# Minibinder design against Immunity protein 50

The target was Immunity protein 50, from Clostridia.

Target sequence: MWYDGIDRNTFIKQIYTKVPELLNVRIDAISLKRDGTEVSVVFDMPVYPDNPPEKWNGNNTVSIEISFFVISEFKLEMKDRYMYGNIDIFSHESKIKIVVDGSILCSFVAEAAVIQRMSAYIDTEI

Starting binder sequence: FDFLEFLADELADILDDAYRIIDDPDGGQALIILKTEEGAKKLKDKLREILEERLDDDYSYFLFLAPHDVRTEEGIRDGFLVVVDIREVQ

Predicted structure:
């Protein structure tokens, strides 16, 4: 599973009976920080949780922020200003590889990852 | 939450070994690059000890150590990154 190597992954496993694959997700931000020490990726989960905490009642969308540390081989190409893609996160040679394929092309390698936050909100694009 | 100020008194001697300290403006995260692996290991072990003793149950922490190059006035040098990250438990 894409979250297996990511620290703080207990909560996501509690709120989903089956944690979804990250297919065609809306990407809010990719931030390269601090001389490549950290990359932050913020995106919306493709499916709303089936076991949400009660404090999330009334919302329809969940945003997640993941931080990655000790970055190498960072590449980013933006084909469209509306950022969507498939996100694949997997173990590679004892490190973590991230590949985003969609309206943006992004890839990098990290030595560690942690889920910083999951937040519910109302997407009112309708 | 100013994590670095919270712990600075107890870590002052170890942090003298730092090339660079990056504190999150909102608190809760610090990235510390030290000159020696021994200093980085001491920092990580001390941080774990303090957090296990003092961090209340509403918070979790993440600690990570890796080699990490750093740019100095004297050029690029070998360094050692310690990441400490504190967040409210969801």

Every structure and binding outcome here was predicted by computer, and none was measured.

## The binder's central strands and C-terminus

The first mutant paired Phe62→Leu with Phe64→Glu, both on the binder's third strand, and ranked far lower than the starting design. Phe62 had rested against target Asp7, Phe69 and Val114, and Phe64 against target Glu111 and Ala112. The mutant had no reliable docked pose, so its contacts could not be read. Leucine offers less surface than a phenyl ring, and glutamate would bring negative charge toward Glu111, so either mutation could have been responsible.

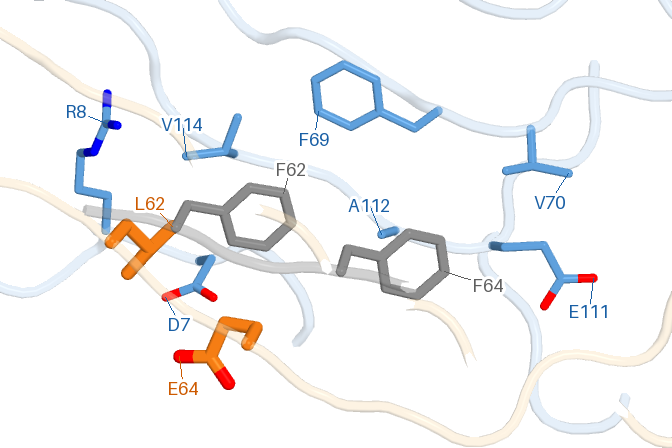
Binder Phe62→Leu and Phe64→Glu near target Asp7, Phe69, Glu111, Ala112 and Val114, with old side chains in gray, new ones in orange and target residues in blue. These views use one predicted model apiece and draw its polar contacts as dashes; the text goes by what most predictions agree on, which may be fewer bonds.

Val70→Ala, further along the same binder strand, was predicted to boost binding and became the current lead. Neither side chain made lasting contact with the target. Elsewhere, binder Asp24 gained a salt bridge to target Arg34 and binder Gln29 settled against target Phe69, while binder Leu81 lost its packing on target Thr37. The smaller residue may have let the sheet sit differently, but no contact at the mutated position explained the gain.

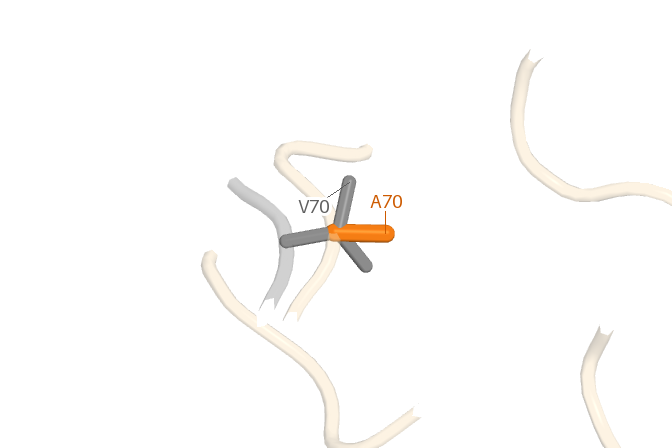
Binder Val70→Ala, with no target residue near enough to be drawn.

With Leu31→Tyr and Phe62→Asn together, predicted affinity decreased sharply from that of the current lead. Leu31, on the binder's second strand, had lain against target Arg34 and Thr37, while Phe62 had covered target Asp7, Phe69 and Val114. No dependable pose emerged. A small, polar asparagine seems a poor partner for that largely nonpolar patch, although the bulkier tyrosine may also have interfered.

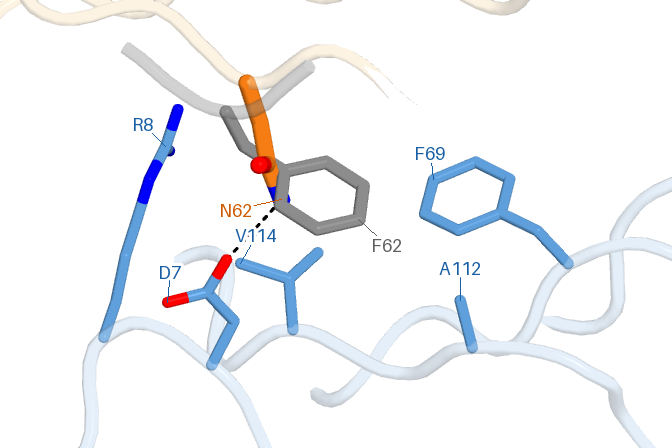
Binder Phe62→Asn beside target Asp7, Arg8, Phe69, Ala112 and Val114.

Gln90→Met, at the binder's C-terminus, ranked lower than the current lead. The glutamine had touched target Phe11, Arg117 and Met118 and hydrogen-bonded to the Met118 backbone. Methionine kept only the contact with Phe11. It has a similar reach but no amide, which suggested that the polar tip helped hold the end of the chain in place.

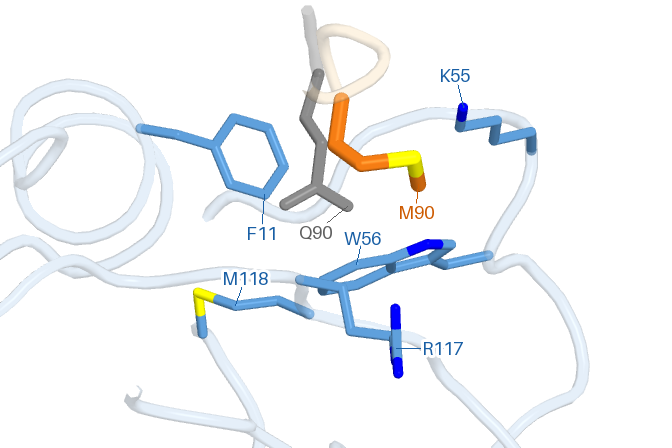
Binder Gln90→Met among target Phe11, Trp56, Arg117 and Met118.

Phe64→Asn, made alone, was predicted to destabilize the complex severely. The binder's phenyl ring had lain across target Glu111 and Ala112, and with asparagine there the binder could not be placed with any certainty. This showed that a change at position 64 was enough to upset the modelled interface. The ring probably covered the alanine and the aliphatic part of the glutamate in a way a short amide could not.

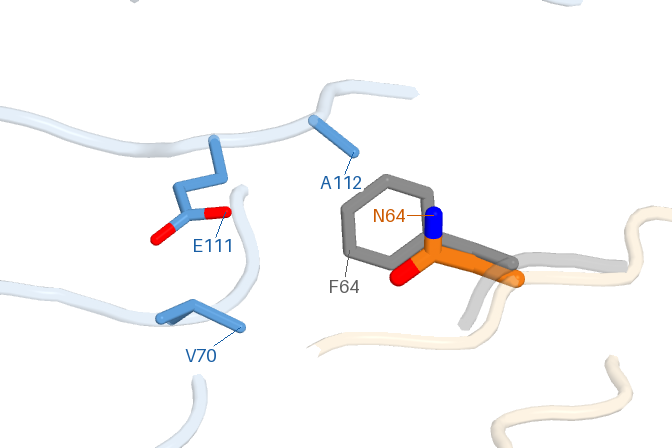
Binder Phe64→Asn, overlaid on the earlier design's pose, near target Val70, Glu111 and Ala112.

## Around target Arg8 and Gln116

Computed binding went up substantially with the combination of Ile50→Arg, Tyr61→Val and Asp85→Asn, and this mutant, which retained Ala70, became the current lead. Binder position 50, on the second helix, stayed clear of the target, and position 61 only grazed target Arg8 before and after. On the fourth strand, Asn85 replaced the aspartate's salt bridge to Arg8 with a neutral hydrogen bond, keeping both the backbone hydrogen bond to that residue and the bond to target Gln116.

Binder Gln29 also exchanged its hydrogen bond to target Arg34 for bonds to target Glu38 and Gln116. Target Arg34 lost its contacts with binder Asp24 and Leu31, and now lay near the like charge of binder Arg20. The salt bridge at position 85 was evidently dispensable in this setting, but none of the three mutations could be credited individually.

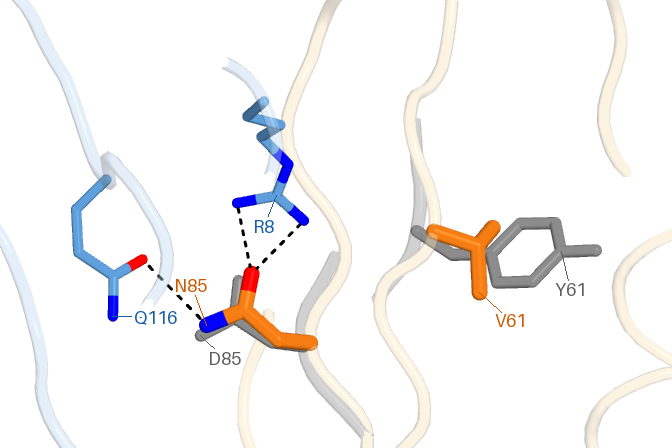
Binder Asp85→Asn and Tyr61→Val near target Arg8 and Gln116.

Thr72→Asp left predicted affinity essentially unchanged and was not carried forward. This binder loop position had no persistent contact with the target as either residue. The only difference noted was that binder Arg87 came close to the similarly charged target Arg117. The added carboxylate apparently had nothing on the target to engage.

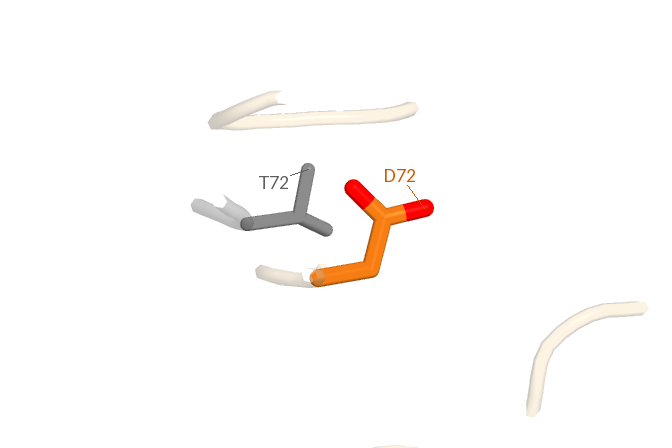
Binder Thr72→Asp, with no target residue within drawing range.

Gln29→His was predicted to diminish binding. From the binder's second strand, glutamine had hydrogen-bonded to target Glu38 and Gln116 while leaning on target Phe69. Histidine preserved the Glu38 bond and the Phe69 contact but lost Gln116, and binder Arg87 again approached target Arg117. A flexible amide, able to donate and accept hydrogen bonds, seemed to span this site better than a rigid ring.

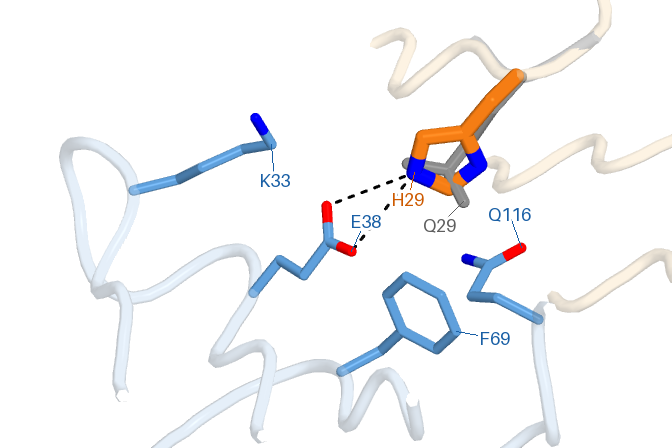
Binder Gln29→His among target Lys33, Glu38, Phe69 and Gln116.

The Arg87→His mutant, altered on the binder's fourth strand, ranked lower than the current lead. Arginine had packed against target Arg8, despite their shared charge, and hydrogen-bonded to target Gln116. Histidine packed against both residues and bonded to the Gln116 backbone instead. Easing the charge repulsion therefore brought no net benefit, perhaps because the long arginine side chain reached Gln116 with better geometry.

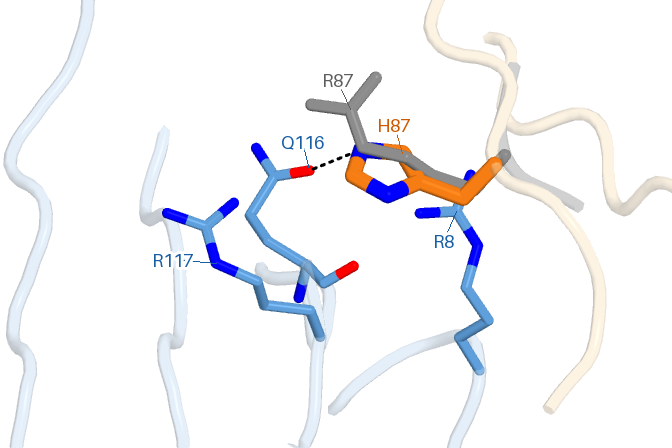
Binder Arg87→His beside target Arg8, Gln116 and Arg117.

## Across the binder's sheet

Combining Phe64→Trp with Gln90→Lys sent computed binding steeply down. The binder's tryptophan still lay on target Glu111 and Ala112 and even added a hydrogen bond to Glu111, although binder His68 lost contact with target Val70. Lys90 made no steady contact, giving up the glutamine's packing on target Phe11 and its bond to the target Met118 backbone. The detached terminus, the larger ring or both may have been at fault, so tryptophan could not be judged separately.

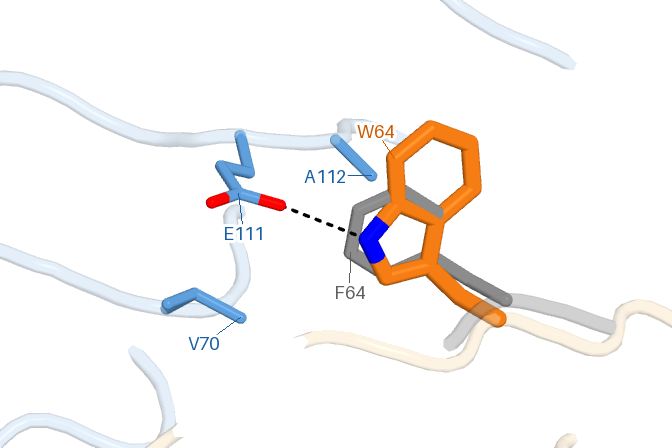
Binder Phe64→Trp near target Val70, Glu111 and Ala112.

Gln29→Glu with Leu81→Thr was predicted to destabilize the complex markedly. Binder Glu29 kept its contacts with target Phe69 and Gln116 and formed a salt bridge to target Lys33, but the hydrogen bond to target Glu38 gave way to a close approach of negative charges. On the binder's fourth strand, Thr81 packed against target Val70, which leucine had only brushed.

Binder Ile22 and Leu31 also picked up target Thr37, and binder Phe62 reached target Ala112, while binder His68 lost its packing on target Asp35. The new contacts did not compensate. Repulsion from Glu38 was a plausible cause, though the threonine's share remained unknown.

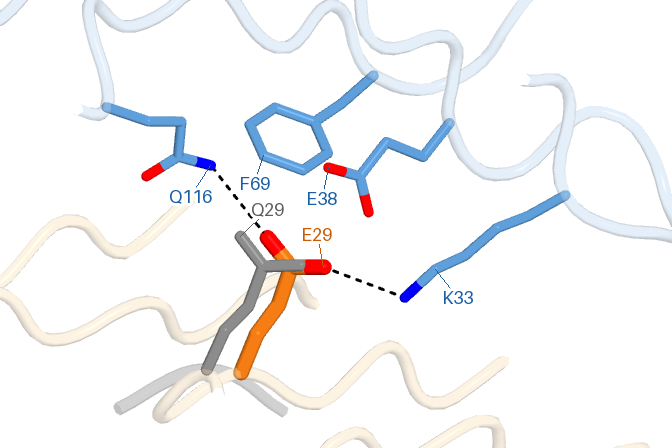
Binder Gln29→Glu among target Lys33, Glu38, Phe69 and Gln116.

A mutant carrying Gln29→Glu, Ile33→Met and Phe62→Lys ranked far below the current lead and yielded no trustworthy pose. Binder Ile33 had only skimmed target Thr37, whereas Gln29 and Phe62 had both packed on target Phe69. The mutations would put an acid near target Glu38 and a charged lysine on the Phe69 and Val114 surface. Both seemed unfavorable, but their effects could not be separated from each other or from that of the methionine.

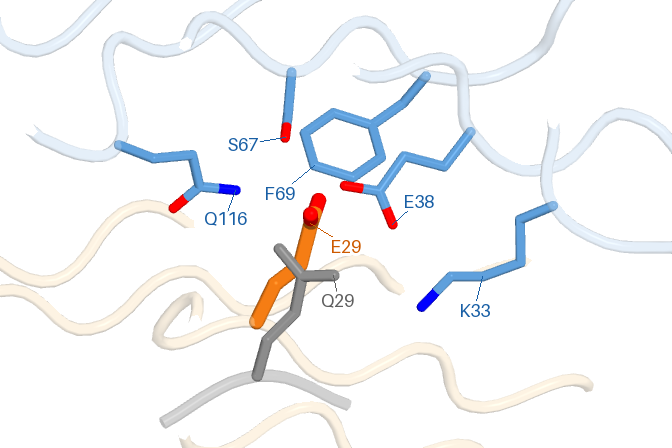
Binder Gln29→Glu, superimposed on the earlier design's pose, near target Lys33, Glu38, Phe69 and Gln116.

## The target's Arg34 loop and neighboring strands

Predicted affinity increased with Arg20→Met and Pro67→His, and both mutations joined the current lead. Arg20, on the binder's first strand, had formed a salt bridge with target Asp35 but also sat near the positive charge of target Arg34. Methionine gave up the bridge and packed against Arg34 without repelling it. Binder position 67 made only glancing contact with target Val70 as either residue. Relief of the repulsion could explain the gain, but so could removing a proline from a strand, and neither mutation was tested alone.

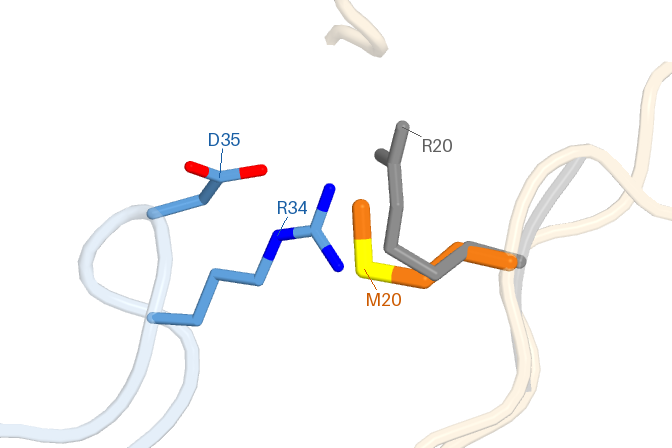
Binder Arg20→Met beside target Arg34 and Asp35.

Gln29→Arg was predicted to diminish binding greatly. The binder's longer side chain abandoned the glutamine's hydrogen bonds to target Glu38 and Gln116 and its contact with target Phe69. It instead packed on Gln116 and formed a salt bridge with target Glu65, close to the positive charge of target Arg117.

The disturbance spread: binder Ser60 lost its packing on target Arg8, binder Asn85 lost a hydrogen bond to that residue, and binder Arg87 shifted its bond to the Gln116 backbone. As with histidine and glutamate, the replacement failed to bond to both Glu38 and Gln116, which suggested that this link was what made glutamine suitable.

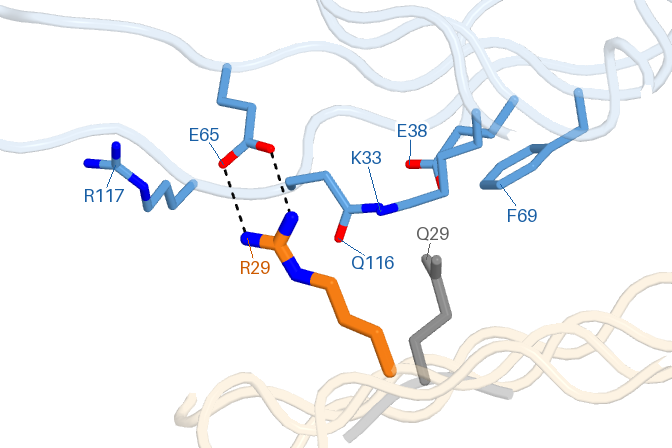
Binder Gln29→Arg among target Glu38, Glu65, Phe69, Gln116 and Arg117.

Computed binding went down with Phe64→His. The binder's histidine stayed on target Ala112 but no longer packed against target Glu111. The decline was milder than with asparagine, consistent with a small, polar ring supplying part of the cover that phenylalanine had provided.

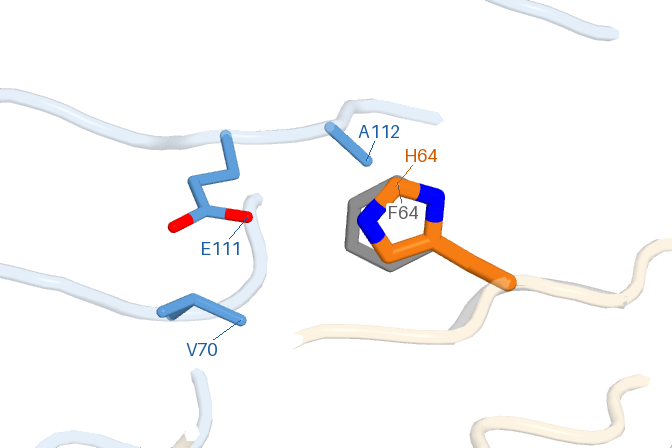
Binder Phe64→His near target Val70, Glu111 and Ala112.

Ser60→Thr, on the binder's third strand, ranked about level with the current lead, and serine was retained. Serine had packed against target Arg8 and bonded to it through both backbone and side chain. Threonine kept only the side-chain hydrogen bond. The hydroxyl they share may have been sufficient, though the contacts did not show why the other losses cost so little.

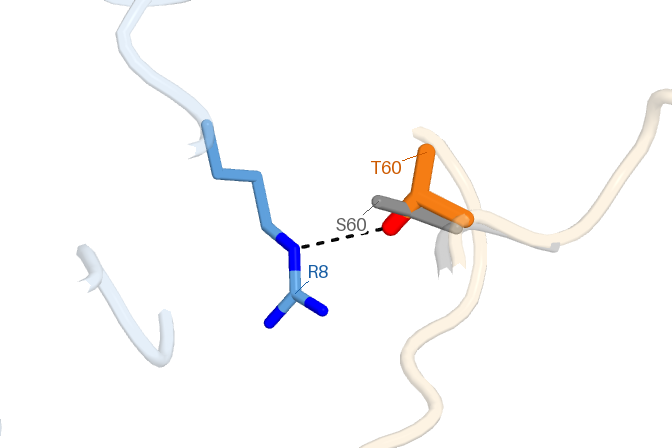
Binder Ser60→Thr beside target Arg8.

Leu81→Tyr caused a large decrease in predicted affinity. The binder's tyrosine pressed against target Val70, which leucine had scarcely reached. Meanwhile, binder Met20, Leu31 and His68 lost their packing on target Arg34, Phe69 and Asp35, respectively. The smaller threonine had likewise gained Val70 in a mutant that lost the His68 contact with Asp35. Leucine's shape may therefore have mattered more for seating its neighbors than for touching the target.

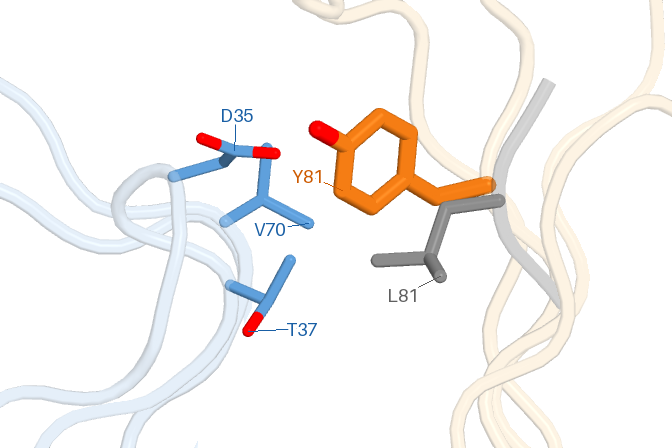
Binder Leu81→Tyr near target Asp35, Thr37 and Val70.

Gln90→Val was predicted to destabilize the complex relative to the current lead. The binder's terminal valine still touched target Phe11 but could not supply the glutamine's hydrogen bond to the target Met118 backbone. Methionine had behaved in the same way, so nonpolar contact with Phe11 appeared insufficient with either a long or a short side chain.

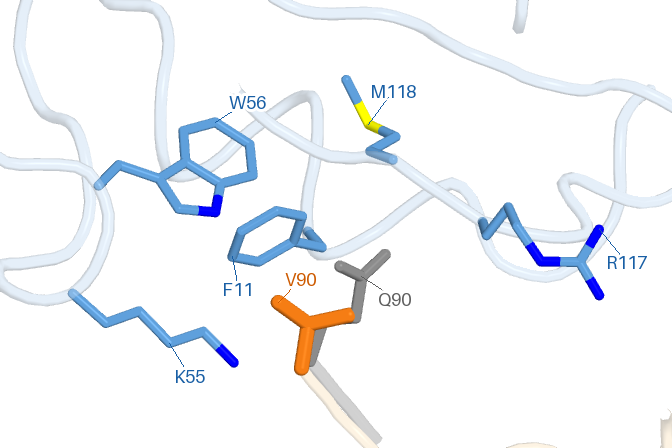
Binder Gln90→Val among target Phe11, Trp56, Arg117 and Met118.

## The complex as a whole

The best design carried Arg20→Met, Ile50→Arg, Tyr61→Val, Pro67→His, Val70→Ala and Asp85→Asn. It ranked far higher than the starting design, and its interface was predicted with confidence.

Final binder sequence: FDFLEFLADELADILDDAYMIIDDPDGGQALIILKTEEGAKKLKDKLRERLEERLDDDYSVFLFLAHHDARTEEGIRDGFLVVVNIREVQ

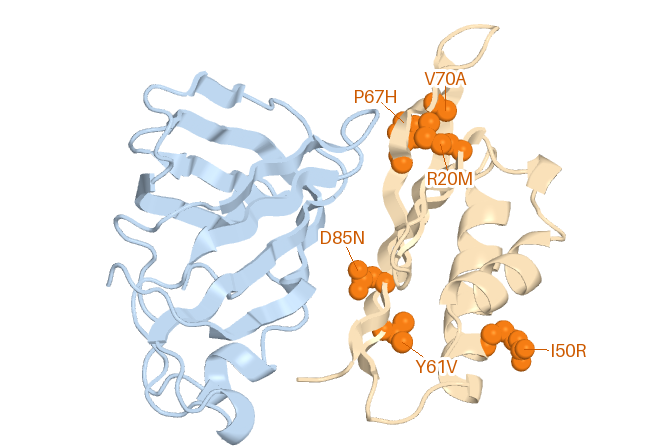
The whole final complex, with the target in pale blue, the binder in pale orange and side chains that differ from the start as orange spheres.

## What the target wants from a binder

The predictions favored a binder sheet with phenylalanine at position 62, over target Asp7, Phe69 and Val114, and at position 64, over target Glu111 and Ala112. The evidence was firmer at 64, since 62 was only ever changed alongside other mutations. Binder Leu31 and Val83 added nonpolar packing on target Phe69, and binder His68 lay against target Asp35, Thr37 and Val70, though these were not tested individually.

Around that core, the predictions favored hydrogen-bonding side chains on the binder: glutamine at 29 to link target Glu38 and Gln116, serine or threonine at 60 for target Arg8, arginine at 87 for target Gln116, and glutamine at 90 for the target Met118 backbone. Neutral Asn85 and Met20, facing target Arg8 and Arg34, belonged to higher-ranking combinations, as did Arg50, Val61 and His67. Ala70 was predicted to help on its own, despite lying away from the target.

The predictions argued against replacing either binder phenylalanine with a smaller or polar residue, placing a charge or histidine at 29, exchanging Leu81 for a bulky ring, or making position 90 nonpolar. New salt bridges and added packing were poor guides to predicted binding when they displaced the existing contacts.